The target is an anti-sigma factor antagonist from an Actinomycetes bacterium, or possibly one domain of that protein. The site is a mostly helical surface with both hydrophobic and polar side chains, and the binder is a nanobody.

Target sequence: MELQRQDFDQQPRSASRPGSGVEQFHLVGMNGTRVVVATGEIDIASSPGLWVALSEAIAAGQGEVIVDLSGVTFIDSQGLNVLLRAYKALSPEGRELCLRSPRPQARKALEVSGVASVLRMDG

Starting nanobody: QVQLQESGGGLVQPGGSLRLSCAASGDVSSILLLGWYRQSPGKQRELVATILDDGKAHHVYSVKGRFTISRENAKNAWYLQMNSLKPEDTGVYYCHAFLNGGAQSWGQGTQVTVSS

Backbone model:
Amino acid sequence: MELQRQDFDQQPRSASRPGSGVEQFHLVGMNGTRVVVATGEIDIASSPGLWVALSEAIAAGQGEVIVDLSGVTFIDSQGLNVLLRAYKALSPEGRELCLRSPRPQARKALEVSGVASVLRMDG
Amino acid sequence: QVQLQESGGGLVQPGGSLRLSCAASGDVSSILLLGWYRQSPGKQRELVATILDDGKAHHVYSVKGRFTISRENAKNAWYLQMNSLKPEDTGVYYCHAFLNGGAQSWGQGTQVTVSS
């Protein structure tokens, strides 16, 4: 079972560079919690921006990192790979990556790939 | 890329055991997450168990305590030990790999039938 190729954005969605990805991915800190708020499509063009935001969240805190997926309309295997990278960075420290509010497409991608089995999901 | 081949399926009585094998070839070191899935007649394919490249394993609730996913480090092989089999475990079992860099690969499946 594989993700449908027609679900992928064939064009770069944005310039997913440091600074230019702030509107699509941004870090929020509240009461010691680090939350990366993600919006739009997470694909090969935008995945580097997601990784930058996650890297900053990991470095900024000592507890769990939350990725708010409520604004994410699409995620492909490149985005899933970035989430696994973040998980692997946190796991040796006993820290967790939590995915919040995935929409139906993102939830299915996480479940079909098996990535959901290693990550905590809320909402 | 990676090719996966399942084996070990068959017909077994309730309460019996089977061990499924997934042999991998190609760029096997790129496998980050390997999973076993099953598809029962008339149902969607569902996850059964996963194992990360660091050895951390997860089993879904319906098989926890009965099935064990494992990897043989010296070989390009993963296993699903299935004990205390029930008729509802009947289905086609697939091996799946999520690779570093995001590529994915599936085997062709092996039939498991638990007859009452």

Numbering runs sequentially along each chain and follows no antibody scheme. The site comprises a helical stretch of the target from Ser77 to Ser91 and a second stretch from Lys108 to Val118, helical apart from a loop at Gly114. All structures and changes in binding described here are computed predictions that no measurement has confirmed. Each mutant is made from the template, the best design so far, and compared with it.

What does T50E/G101F do, with one substitution in CDR2 and one in CDR3? The mutant is predicted to bind far worse. In the template, Thr50 packs against and hydrogen-bonds to target Ser117, while the Gly101 backbone bonds to target Gln78 and Asn81. Larger side chains may disrupt these close approaches, but the mutant cannot be placed reliably, and neither substitution can be singled out.

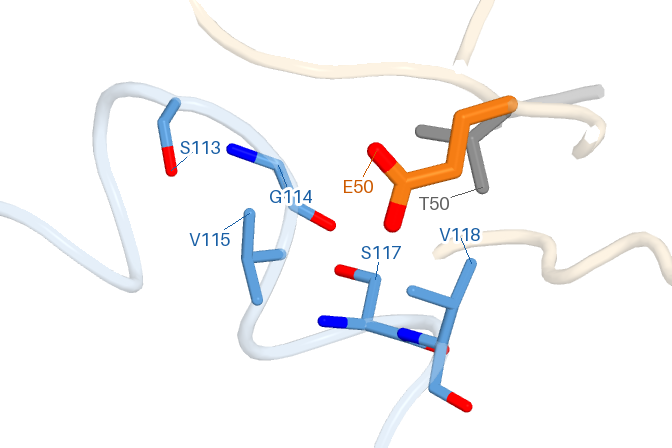
T50E, with the old side chain gray, the new one orange, and target residues including Val115, Ser117 and Val118 blue. Only one of the repeated predictions is pictured each time, with dashes for its possible hydrogen bonds; a bond that most other predictions lack is treated as absent in the text.

How does Q104I, in CDR3, fare? It is predicted to bind worse. Gln104 grazes target Ser77 and Ser113, whereas isoleucine keeps no stable contact. A shorter, branched side chain may lack the necessary reach.

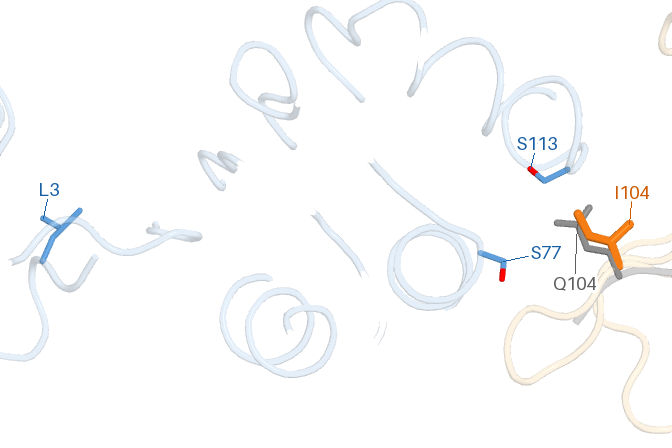
Q104I with target Leu3, Ser77 and Ser113.

What follows from L33V/G101R? Far worse binding is predicted. Leu33 of CDR1 rests on target Gly114 and Val115, and valine may be too short to do the same. Arginine meanwhile adds bulk and charge where Gly101 bonds through its backbone. No dependable complex emerges to test either explanation.

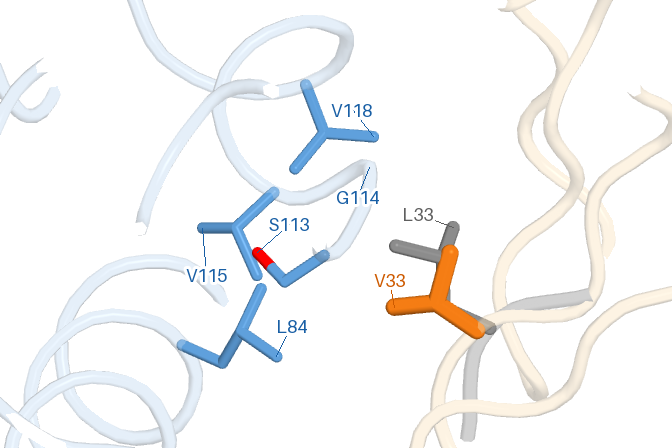
L33V with target Leu84, Gly114, Val115 and Val118.

What happens with F98Y/N100G, both in CDR3? This mutant is predicted to bind far worse. Phe98 nestles among target Ser77, Leu80, Asn81, Leu84 and Ser113, while Asn100 only brushes Asn81. Burying a tyrosine hydroxyl could be costly, and glycine could loosen the loop, though the mutant's placement is too uncertain to tell.

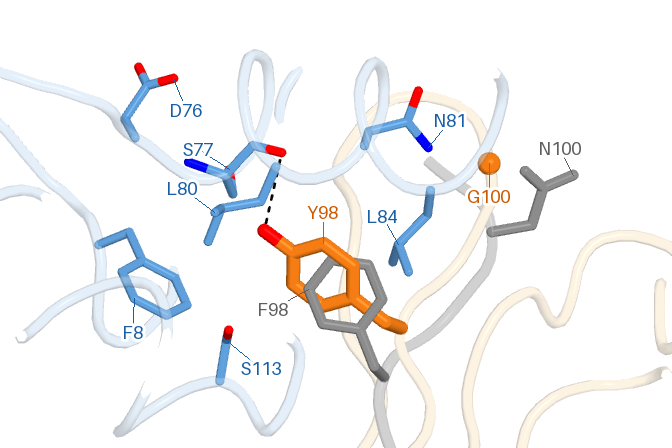
F98Y/N100G with target Ser77, Leu80, Asn81, Leu84 and Ser113.

How does L33T/F98Q compare with the template? The prediction is far worse binding, with no trustworthy bound arrangement. Two hydrophobic side chains become polar together, which plausibly weakens the packing of binder position 33 on target Val115 and of position 98 on target Leu80 and Leu84.

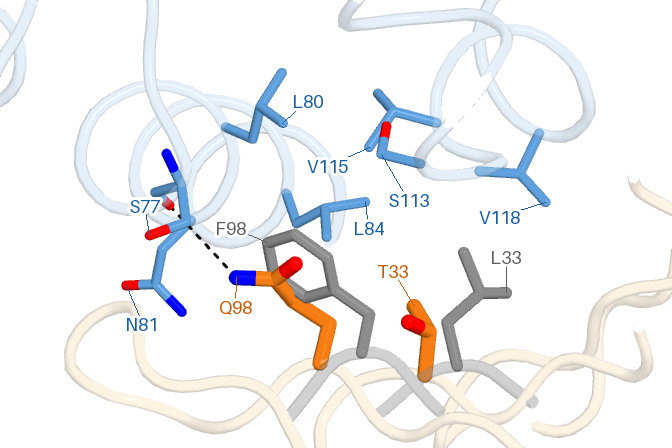
L33T/F98Q with target Leu80, Leu84, Ser113 and Val115.

What is the effect of L32R/G101L? The pair is predicted to bind far worse. Leu32 of CDR1 lies against target Leu84, but arginine only skims Leu84 and Asn81, perhaps because its charge suits a hydrophobic neighbor poorly. Leu101 keeps the backbone hydrogen bond to target Gln78 and loses the one to Asn81. Either loss could contribute.

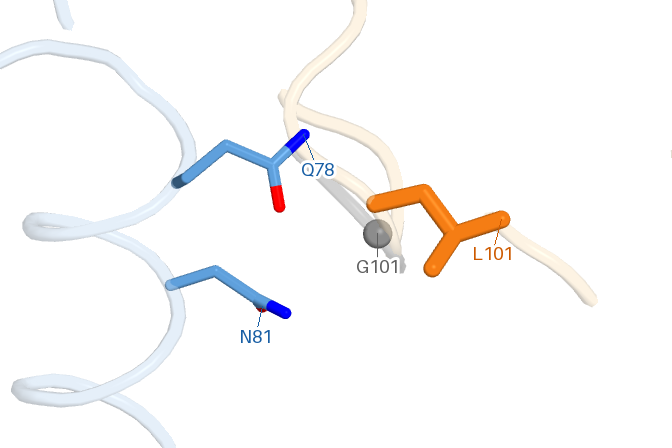
G101L with target Gln78 and Asn81.

What if adjacent CDR3 glycines are replaced, as in G101L/G102E? Predicted binding is worse. Gly102 had bonded through its backbone to target Ser77. The nanobody now shifts, and Glu102 takes over the backbone bonds to target Gln78 and Asn81 and packs against Asn81 and Val82, leaving Leu101 just touching target Arg85.

Binder Leu32 and Leu33 gain packing on that helix, but Leu33 and framework Tyr37 lose their contacts with target Gly114, and binder Lys56 loses its bond to target Tyr87. The glycines may let the loop meet the helix without displacing the rest of the nanobody.

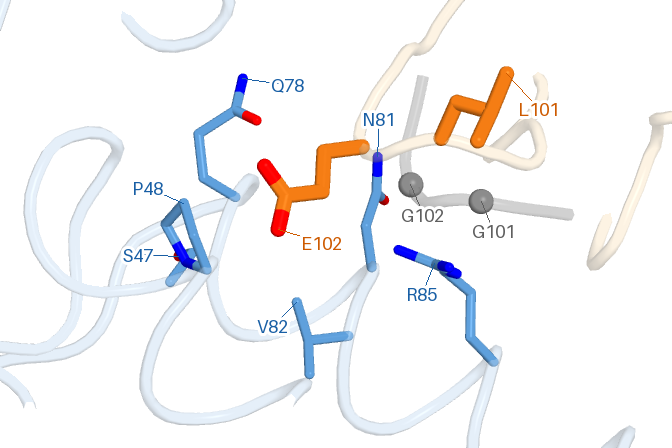
G101L/G102E with target Gln78, Asn81, Val82 and Arg85, the old binder overlaid on the new pose.

Where does D53Y, in CDR2, leave the design? It is predicted to bind about as well as the template, which stays unchanged. Asp53 forms a salt bridge with target Lys88; tyrosine instead lies against Tyr87 and Lys88 and hydrogen-bonds to Ser91. As the nanobody shifts, its Asp54 gains a bond to target Tyr87, while Tyr37 and Thr50 lose theirs to target Gly114 and Ser117. Gains and losses appear to cancel.

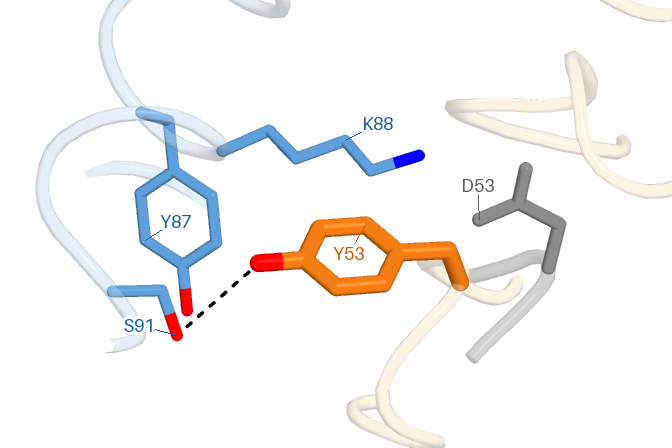
D53Y with target Tyr87, Lys88 and Ser91.

What does L34M/N100D do? This mutant is predicted to bind better and becomes the template. Neither leucine nor methionine at CDR1 position 34 holds a contact with the target, and Asp100, like Asn100, only brushes target Asn81. The contacts do not explain the gain or show which substitution supplies it.

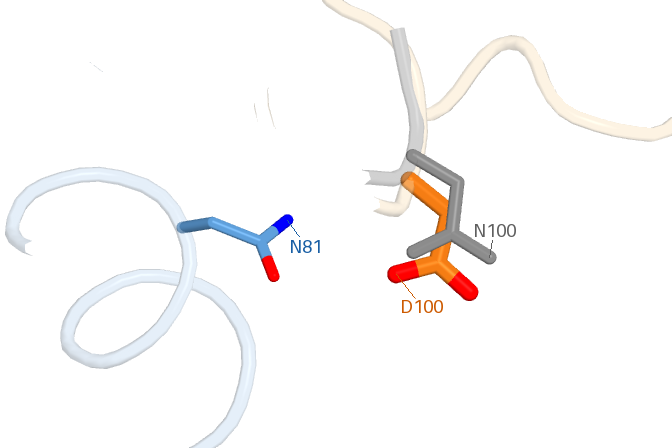
N100D with target Asn81.

How does L32F/F98Y fare on this template? It is predicted to bind far worse, with no reliable docking position. Here Leu32 lightly touches target Asn81, Leu84 and Lys88, and Phe98 reaches target Val115 as well as its earlier partners. Enlarging both may crowd the area around Leu84. Both mutants carrying Tyr98 do badly, although neither isolates it.

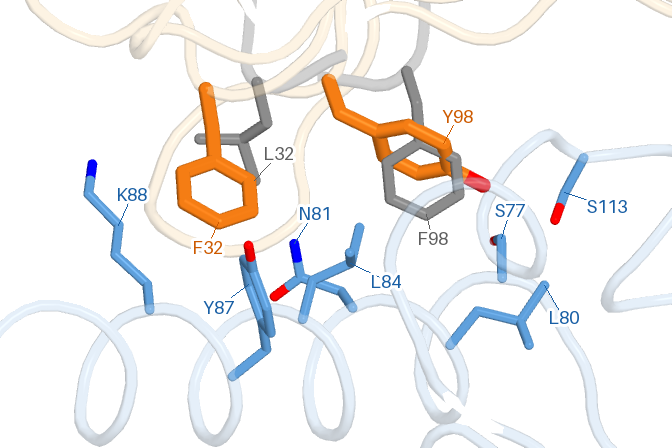
L32F/F98Y with target Leu80, Asn81, Leu84 and Lys88.

What comes of L52F, in CDR2? Better binding is predicted, and the substitution joins the template. Leu52 packs against target Tyr87 and Val118; phenylalanine keeps both and adds Lys88. The broader ring probably covers more of this patch, including the lysine's hydrocarbon stem. Elsewhere, binder Asp100 gains a hydrogen bond to target Asn81.

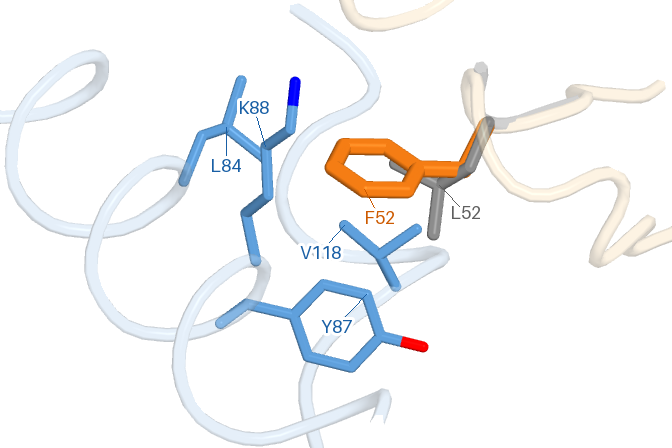
L52F with target Leu84, Tyr87, Lys88 and Val118, the old binder overlaid on the new pose.

What about F98L/Q104N? The mutant is predicted to bind far worse and cannot be positioned with confidence. Leucine is hydrophobic but may underfill the space Phe98 occupies among target Leu80, Leu84 and Val115. Asparagine shortens a side chain that only just reached target Ser77 and Ser113. Their effects cannot be separated.

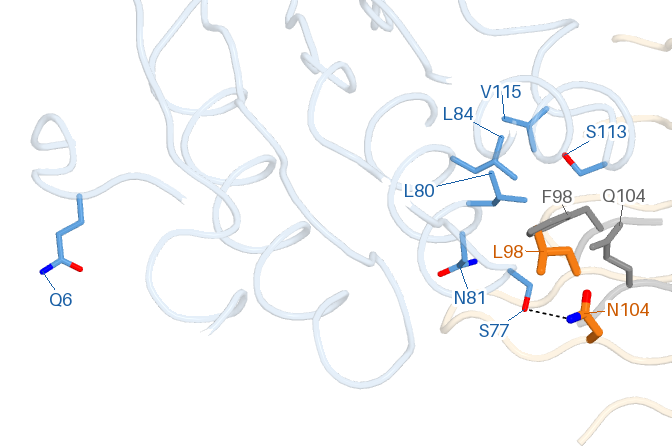
F98L/Q104N with target Ser77, Leu80, Leu84, Ser113 and Val115.

How does the design respond to G101F/G102S? Its predicted binding is far worse. The glycines' backbone bonds to target Ser77 and Gln78 disappear as the nanobody moves. Phe101 scarcely meets target Asn81, while Ser102 packs against Gln78 and Asn81. The backbones of binder Ser102 and Leu99 now bond to Asn81, but Asp100 no longer does, and Leu33 and Tyr37 again let go of target Gly114. Replacing these glycines seems to disturb both sides of the site.

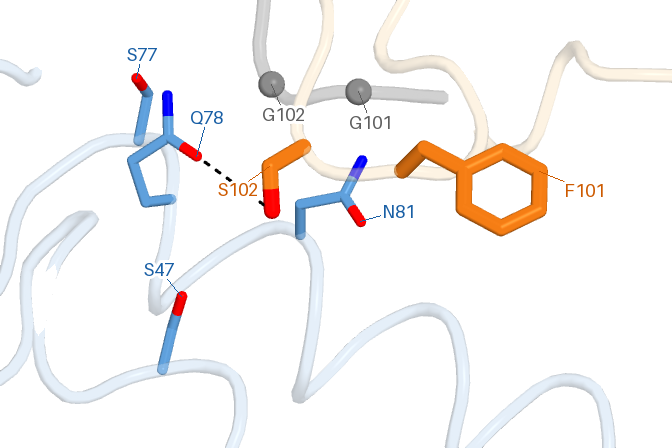
G101F/G102S with target Ser77, Gln78 and Asn81.

What results from L99Q/Q104M, both in CDR3? The pair is predicted to bind better and is carried forward. Position 99 only grazes target Asn81 before and after, whereas Met104 settles against target Ser113, although binder Tyr37 loses a bond to that serine's backbone. Long, flexible methionine may reach where isoleucine could not, but a contribution from Gln99 cannot be excluded.

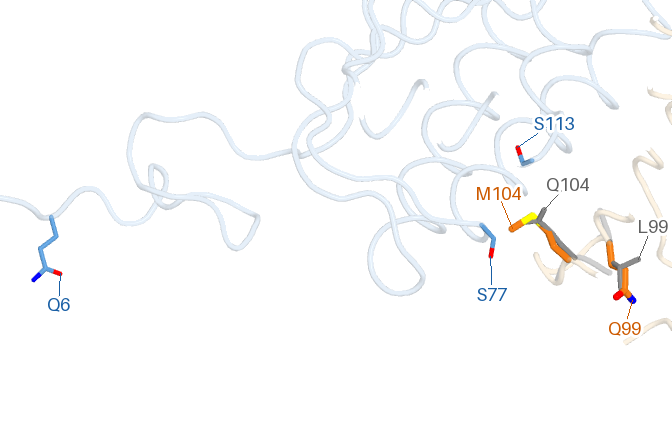
L99Q/Q104M with target Gln6, Ser77 and Ser113.

What does D54Q do in CDR2? Predicted binding is about the same, so the template keeps Asp54. Its faint contacts with target Tyr87 and Ser91 vanish with glutamine, while binder Lys56 gains a bond to the backbone of target Val118. This edge position seems to contribute little.

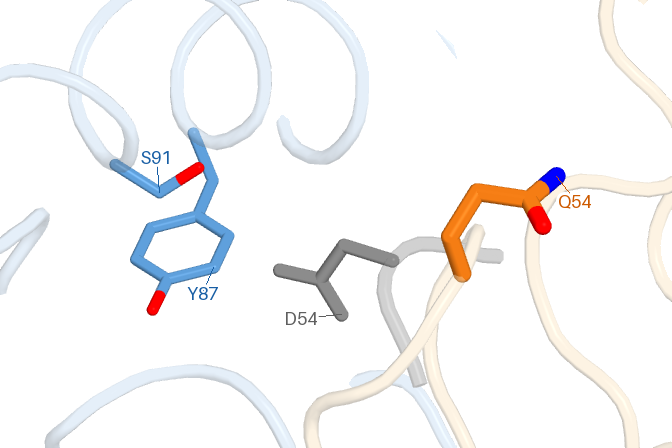
D54Q with target Tyr87 and Ser91.

How does L32P compare? It is predicted to bind worse. Proline gives up the packing of Leu32 on target Leu84, and binder Asp100 loses its bond to target Asn81. Proline's compact ring probably cannot reach the helix, and it may also constrain CDR1.

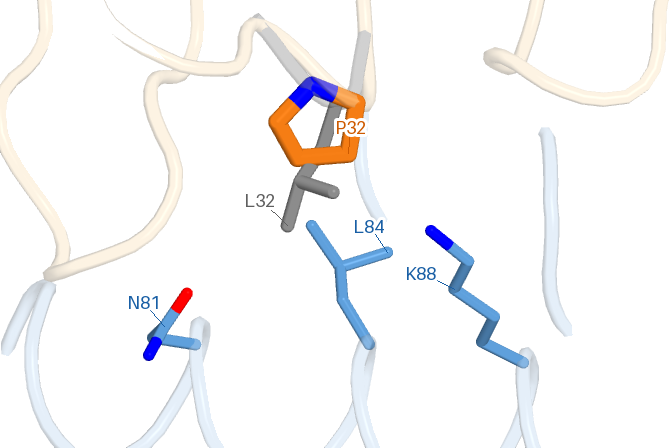
L32P with target Asn81, Leu84 and Lys88.

What happens with F98N? The mutant is predicted to bind far worse. Asparagine packs against target Leu84 and bonds to the Ser113 backbone, but the ring's packing on Ser77, Leu80, Asn81, Ser113 and Val115 is gone. Binder Leu33 also loses target Val118, and Met104 loses Ser113. New contacts from binder Leu33, Tyr37 and Gln99 do not compensate. This single substitution isolates position 98 and suggests that a hydrogen bond cannot replace broad hydrophobic packing there.

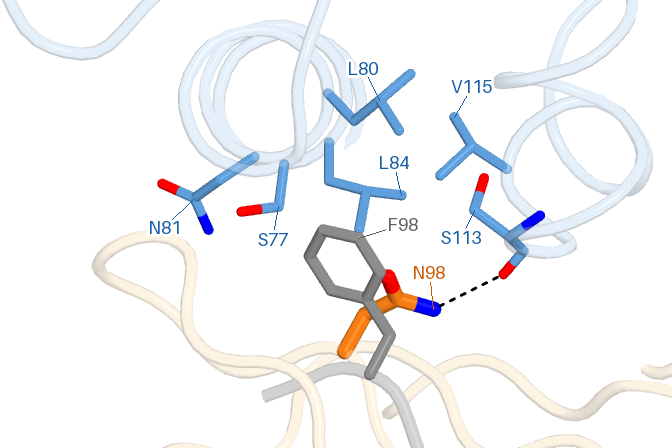
F98N with target Ser77, Leu80, Asn81, Leu84, Ser113 and Val115.

What is the effect of H96Q/D100T, in CDR3? Far worse binding is predicted. His96 rests against target Ser113, whereas glutamine only skims Val112 and Ser113. Thr100 stays near target Asn81 but lacks the hydrogen bond that aspartate made. Each substitution weakens a contact, so either or both may be responsible.

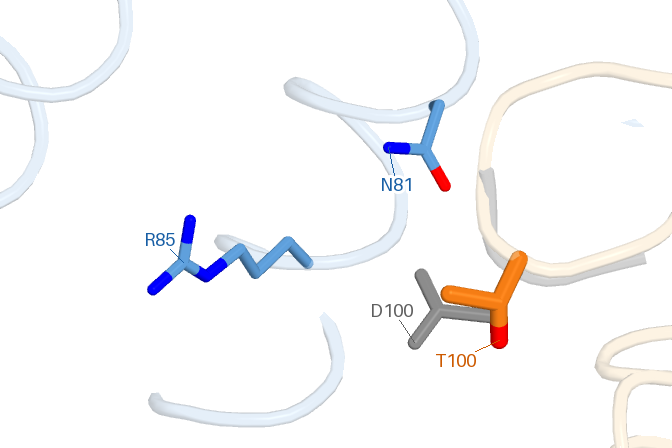
D100T with target Asn81 and Arg85.

The best design overall carries L34M/L52F/L99Q/N100D/Q104M. It is predicted to bind far better than the starting nanobody, and its interface is modelled with confidence.

Final sequence: QVQLQESGGGLVQPGGSLRLSCAASGDVSSILLMGWYRQSPGKQRELVATIFDDGKAHHVYSVKGRFTISRENAKNAWYLQMNSLKPEDTGVYYCHAFQDGGAMSWGQGTQVTVSS

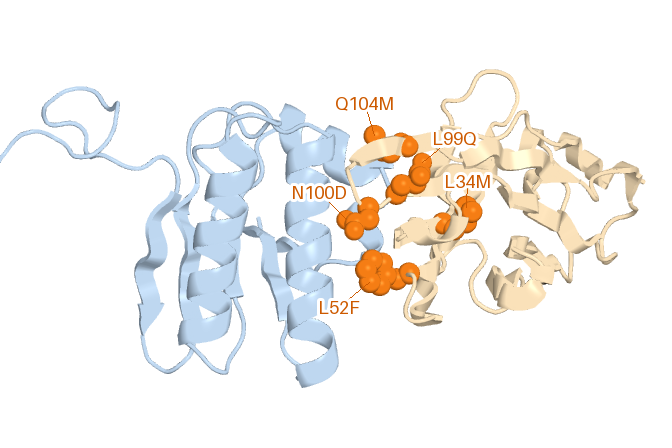
The final complex, with the target pale blue, the binder pale orange, and side chains that differ from the start as orange spheres.

Against this target, the predictions favor a hydrophobic center built on binder Phe98, set among target Leu80, Leu84 and Val115. Around it they favor leucine at 32 against target Leu84, leucine at 33 against Gly114, Val115 and Val118, and an aromatic ring at 52 across Tyr87, Lys88 and Val118. Binder His96 and Met104 cover target Ser113, and Asp100 bonds to Asn81, though the support for these three comes from paired substitutions.

The favored design also keeps glycines at 101 and 102, whose backbones bond to target Ser77, Gln78 and Asn81. Further polar links run from binder Tyr37 to the backbone of target Val112 and Gly114, from Thr50 to Ser117, from Asp53 to Lys88 and from Lys56 to Tyr87. Positions 53 and 54 tolerate the substitutions tried. The predictions argue against a small polar residue at 98, proline at 32 and isoleucine at 104. On the less direct evidence of paired substitutions, they also discourage the other replacements of Phe98, shortening Leu33, enlarging Leu32 or Thr50, and putting bulky side chains on the glycine pair.